Side-chain swaps in a minibinder against a Streptomyces cupredoxin domain-containing protein

Target sequence: MQHSPARSLRRLFTAPLTALALGALLTGPAAPAAGAGAGAGRTMTETTVVIEGYEFVPASVTIHAGDSVRWVNKDYDEHTSTSDEPGWDSGAIVPDGDFTQVFPTRGTFSYHCDFHSTLTGKVIVE

Starting binder, 63 residues: DTEEYVRAILEIYDRYRAQYERAELVEKKGGKLYLVIYRPGRTAQVQIPKEFIDAVREAIRRR

In silico complex, binder last:
Amino acid sequence: MQHSPARSLRRLFTAPLTALALGALLTGPAAPAAGAGAGAGRTMTETTVVIEGYEFVPASVTIHAGDSVRWVNKDYDEHTSTSDEPGWDSGAIVPDGDFTQVFPTRGTFSYHCDFHSTLTGKVIVE
Amino acid sequence: DTEEYVRAILEIYDRYRAQYERAELVEKKGGKLYLVIYRPGRTAQVQIPKEFIDAVREAIRRR
């Protein structure tokens, strides 16, 4: 599968870097030794909610703080994603259009479509 | 809590600038402020609550 030009992987600092890893990138000696081996911060992710059949699908999503939600409109009408409390408002999302919101802090955030009052959903941020 | 909110925004700002091309504060009509994340092909955003606008602006200005 790979025609990788030698990506195989490396890193300790009291010896030359050839202490044998087998091909990878690495950091120099005396630099933070933990670079490759320490967990970096958590990867921020995006979860998709589809608007179809006049429903948010899924109607409830759970994400972590710093993650985002993307709404994609698959109906032929315009929709919005609008928080019930002040927070976000996509404005009109046209058919096949989308809107992406970042959620920096924990909480439970109910929302709706401004055009269709029974179209509701919830984002839970842990 | 303003300090926690600002820290959360800075973590997002720093992470996206380190991994992707840009994050920036964008002022839109009506004096509203957004943190906007530019990703290939699309953007993501968050509106900064009014009570945190000044603190967020200052924190990012110092970066």

The site on the target combines strand residues, including E46, G66, R70 and F99 to V102, with loop residues, including R42 to M44, P104 and T105. The binder meets it mainly with its first helix and third strand. All structures, and all gains or losses in binding, are computed rather than measured. Each trial is compared with the parent sequence, meaning the best design so far.

1. The swaps are Y to L at position 5, T to Y at 43 and A to Y at 44. Binder Y5 rests on target P104 and T105, while binder T43 grazes target T100 and A44 sits against it. What does this do to the interaction? It is predicted to loosen it. No reliable bound arrangement emerges. The tyrosines may crowd the strand, but no single swap can be blamed.

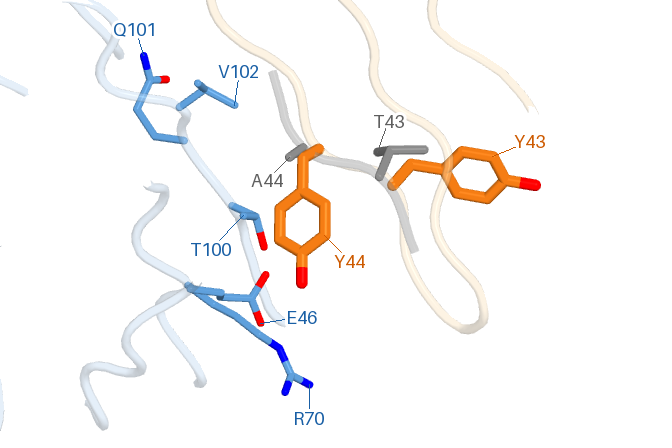
T to Y at 43 and A to Y at 44, overlaid on the parent pose near target E46, R70 and T100, with old side chains gray, new ones orange and target residues blue. Only one of the repeated predictions is pictured each time, with dashes for its possible hydrogen bonds; some don't hold up in repeat predictions, and the text doesn't count them.

2. Binder R15, in the first helix, lies against target M44. What happens to binding with R to K at position 15? Predicted binding falls sharply. The binder has no dependable placement despite keeping its charge, so lysine may lack some packing that arginine's flat end supplies.

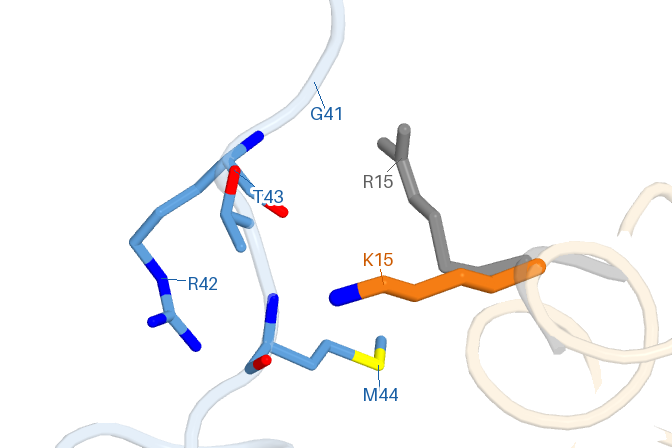
R to K at 15, overlaid on the parent pose beside target R42, T43 and M44.

3. Binder T43, in the third strand, only brushes target T100. Is binding weaker or stronger with T to Q at position 43? Weaker, by prediction. The docking becomes uncertain. So faint a contact explains little, though threonine's branched side chain may help keep the strand extended.

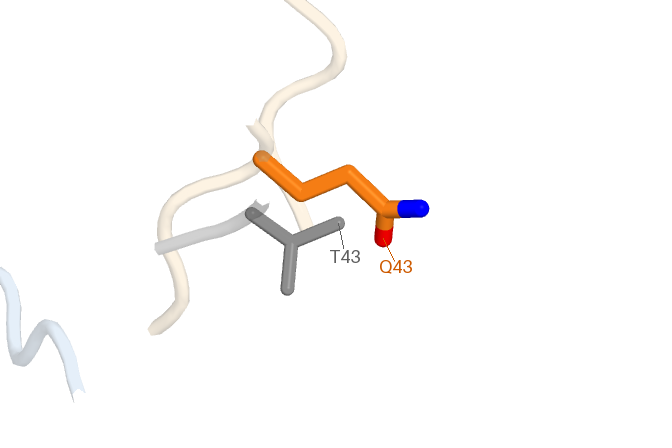
T to Q at 43, with no target residue near enough to draw.

4. With R to V at position 15, replacing the arginine against target M44, is binding tightened or loosened? Greatly tightened, by the look of the prediction, and this becomes the parent sequence. V15 touches target R42 as well as M44. An uncharged, nonpolar side chain plausibly suits the methionine and avoids repelling the target's arginine.

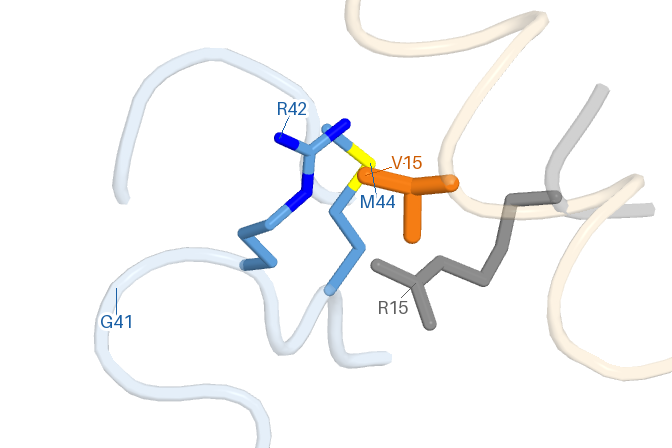
R to V at 15, beside target G41, R42 and M44.

5. The swaps are I to R at position 12, R to Y at 39 and R to K at 42. Binder I12 nestles among target M44, G66, V102 and P104. Binder R39 and R42 form salt bridges to target E46, and the latter also lies against like-charged target R70. True or false: this variant outperforms the parent sequence? False; it is expected to do far worse. No convincing complex appears. Burying a charge at 12 is a likely cost, though the swaps are not separated.

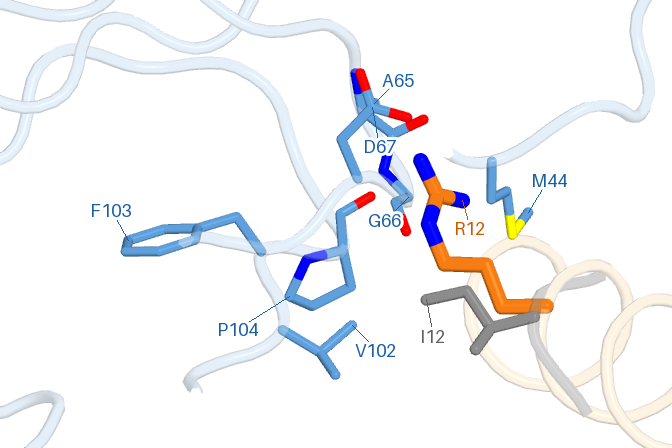
I to R at 12, overlaid on the parent pose among target M44, G66, V102 and P104.

6. Take Y to R at position 5, I to Y at 12 and A to S at 44. The old residues touch, respectively, target P104 and T105, the patch around target V102, and target T100. What becomes of the interaction? The modelled interaction loosens greatly. The binder's position is unresolved. Added polarity or bulk may spoil the nonpolar packing, with each swap's share unknown.

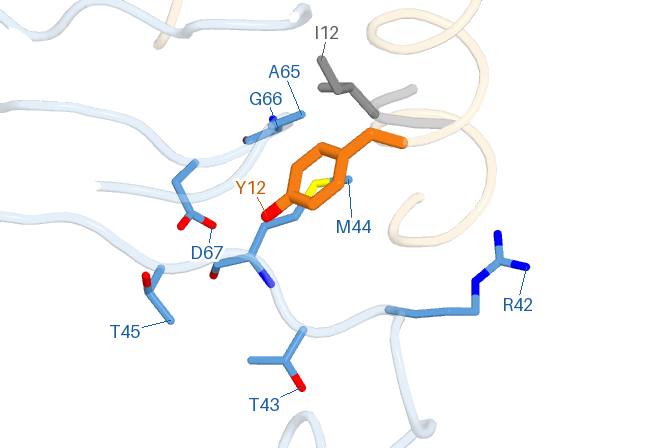
I to Y at 12, overlaid on the parent pose near target M44, A65 and G66.

7. Binder I12 contacts target M44, G66, V102 and P104. What happens with I to L at position 12 alone? Computed binding drops steeply. No trustworthy pose remains. Leucine matches isoleucine in size and greasiness, which suggests that the position of the branch matters here.

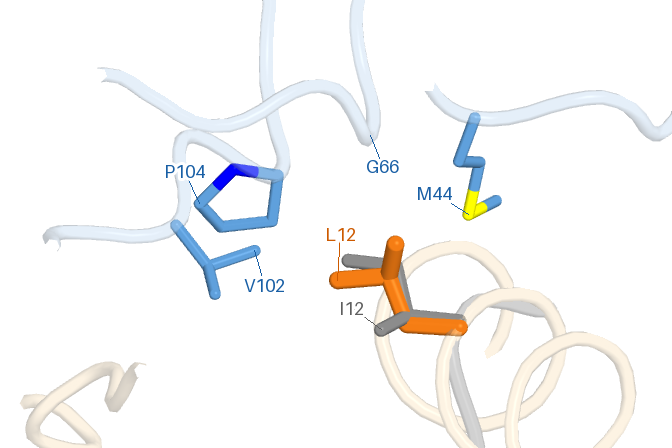
I to L at 12, overlaid on the parent pose among target M44, G66, V102 and P104.

8. Binder A44 sits against target T100. Weaker or stronger: the binder with A to F at position 44? Much weaker, as modelled. It cannot be placed with confidence, probably because a ring does not fit where a methyl group does.

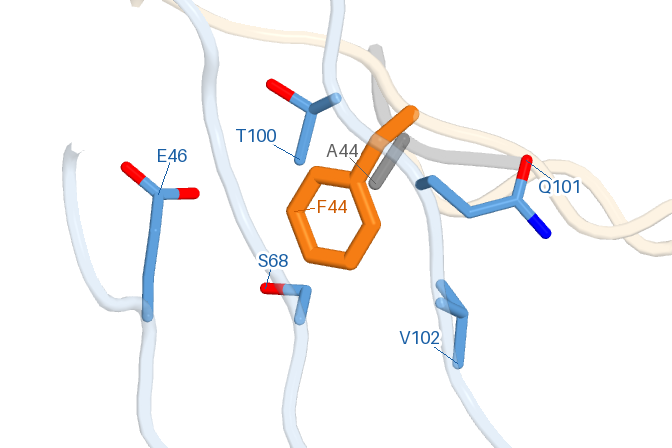
A to F at 44, overlaid on the parent pose near target E46, S68 and T100.

9. The swaps are I to L at position 12, V to I at 15 and A to S at 44. The old residues meet the target's V102 patch, its R42 and M44, and its T100, respectively. Is binding tightened or loosened? Severely loosened, in the prediction. The bound arrangement is again uncertain. Leucine at 12 is costly by itself, so little can be concluded about the other swaps.

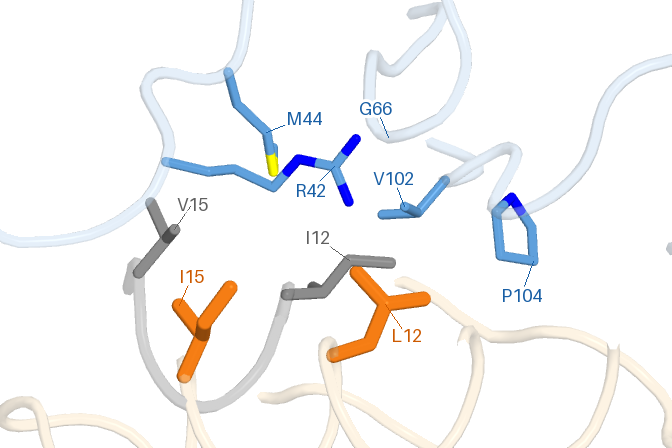
I to L at 12 and V to I at 15, near target R42, M44, V102 and P104.

10. Binder V46, in the third strand, presses against target V102 and P104. True or false: V to F at position 46 beats the parent sequence? False; its predicted binding is far poorer. No settled pose emerges, and the ring may be too large to let the strands of binder and target meet.

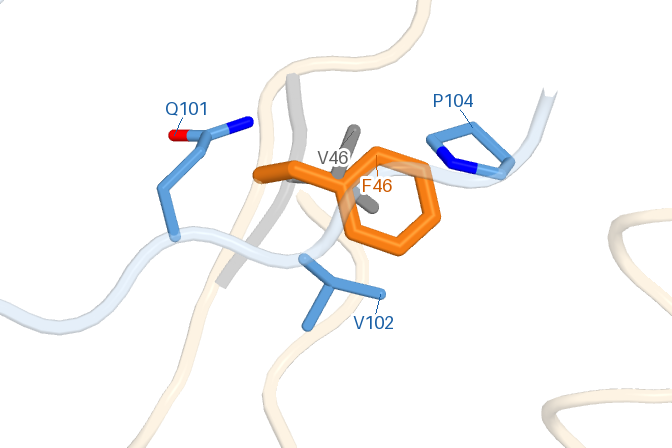
V to F at 46, overlaid on the parent pose beside target Q101, V102 and P104.

11. Take A to S at position 8, V to Y at 15 and R to L at 39. Binder A8 touches target P104, V15 touches target R42 and M44, and R39 pairs with target E46. What does this do to the interaction? It tightens the computed interaction greatly, and all three swaps carry forward. In a shifted pose, Y15 lies against target T43 and M44 and hydrogen-bonds to the M44 backbone. S8 still touches P104, L39 only skims E46, and binder Y16 leaves M44. The new hydrogen bond may help offset the lost salt bridge, but credit belongs to the set.

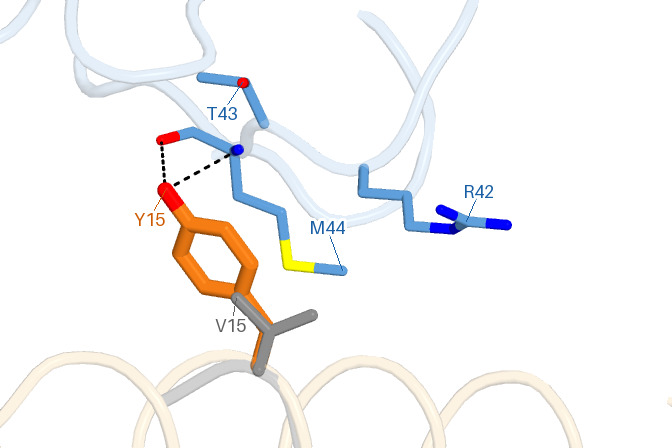
V to Y at 15 beside target R42, T43 and M44, with the old binder overlaid on the new pose.

12. Binder I60, in the second helix, makes no lasting contact with the target. What happens with I to D at position 60? Expected binding decreases sharply. The complex is no longer well defined. Interface contacts offer no explanation, but a charge here may disturb the binder's own fold.

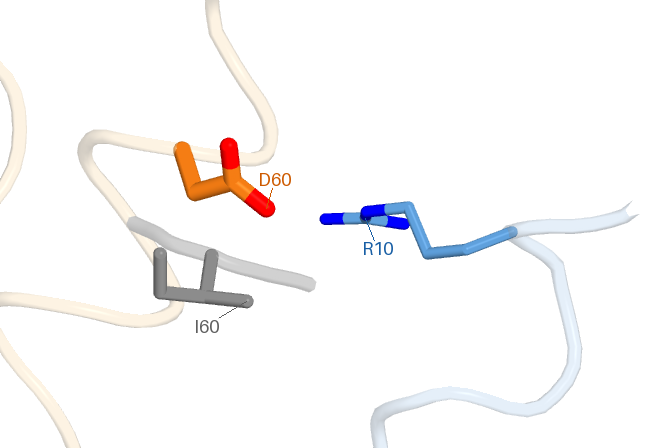
I to D at 60, overlaid on the parent pose near target R10.

13. The swaps are A to E at position 18, A to V at 23 and V to P at 46. Neither alanine steadily touches the target, while V46 meets target V102 and P104. Weaker or stronger? Far weaker, by prediction. The pose moves, P46 keeps only V102, and positions 18 and 23 stay out of contact. Binder Q45 loses its packing against target F99 and its backbone hydrogen bonds to target T100 and V102. Proline probably distorts the strand pairing, though it is not tested alone.

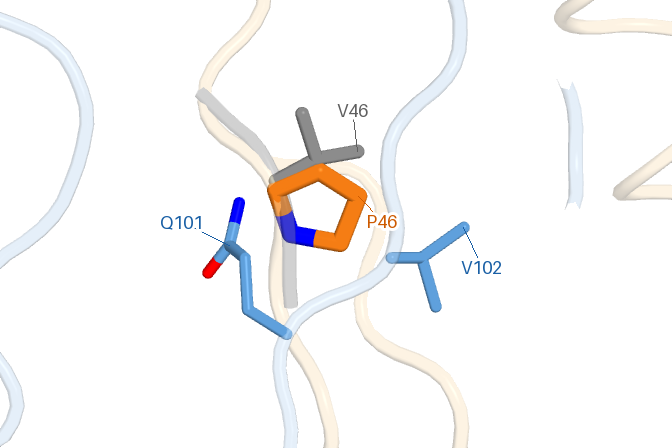
V to P at 46 beside target Q101 and V102, with the old binder overlaid on the new pose.

14. Binder T43 makes only glancing contact with target T100. With T to S at position 43, is binding tightened or loosened? Greatly loosened, as computed. Serine grazes T100 too, but the pose shifts. As with glutamine, losing threonine's preference for strands may matter more than any contact.

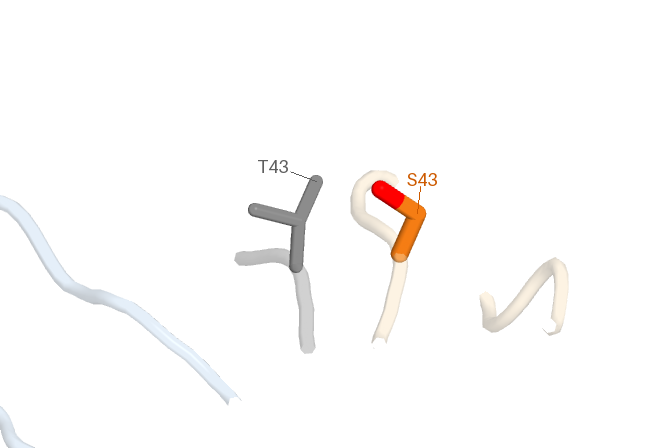
T to S at 43, with no target residue within drawing range.

15. Binder F52, in the second helix, has no consistent contact with the target. True or false: F to H at position 52 outperforms the parent sequence? True; it is predicted to bind better and becomes the parent sequence. The pose shifts, but H52 also makes no steady contact, so direct contacts at this position do not explain the gain.

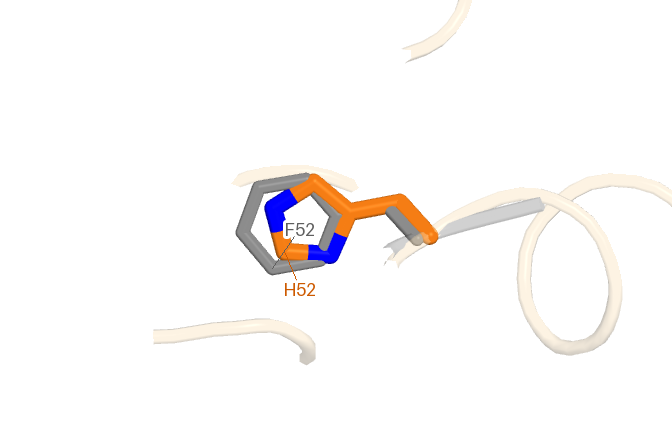
F to H at 52, with no target residue close enough to show.

16. Binder Y5 rests on target P104 and T105. What does Y to I at position 5 do to the interaction? It loosens the modelled interaction. I5 reaches only T105, and binder I9 also loses P104. The broad ring probably helps seat this end of the helix on the proline.

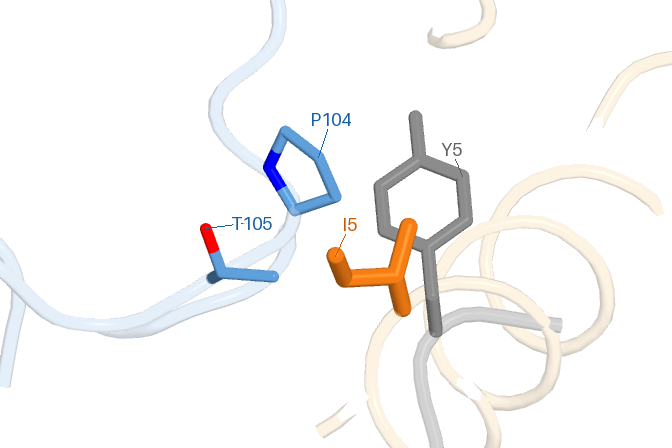
Y to I at 5, beside target P104 and T105.

The best design overall comes from trial 15, carries S8, Y15, L39 and H52, and is predicted to bind far better than the start: DTEEYVRSILEIYDYYRAQYERAELVEKKGGKLYLVIYLPGRTAQVQIPKEHIDAVREAIRRR

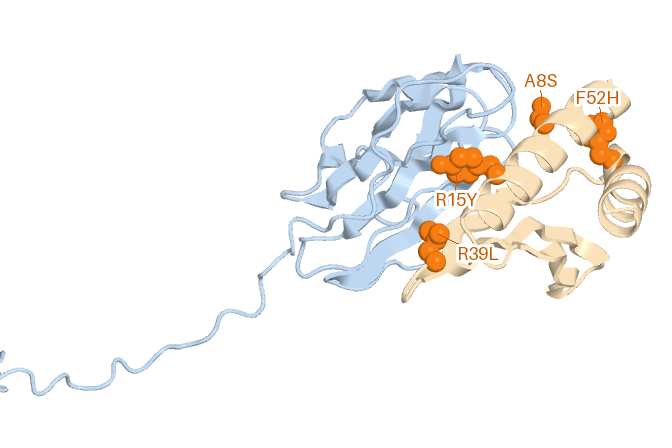
The final complex, with the target pale blue, the binder pale orange and side chains that differ from the start as orange spheres.

The predictions favor a binder helix that covers the target from P104 to M44, with tyrosine at 5, a small residue at 8, and isoleucine at 9 and especially 12. Position 15 does best uncharged, and tyrosine there reaches the target's M44 backbone.

On the binder's third strand, they favor threonine at 43, a small alanine at 44 and a compact valine at 46, around the backbone pairing of Q45 with target T100 and V102. Binder R42 keeps a salt bridge to target E46 and hydrogen-bonds to T100, while the bridge from position 39 appears dispensable alongside S8 and Y15.

The changes to avoid in the binder are lysine at 15, even a close substitute at 12, loss of threonine at 43, large rings at 44 or 46, aspartate at 60 and, probably, proline in the pairing strand.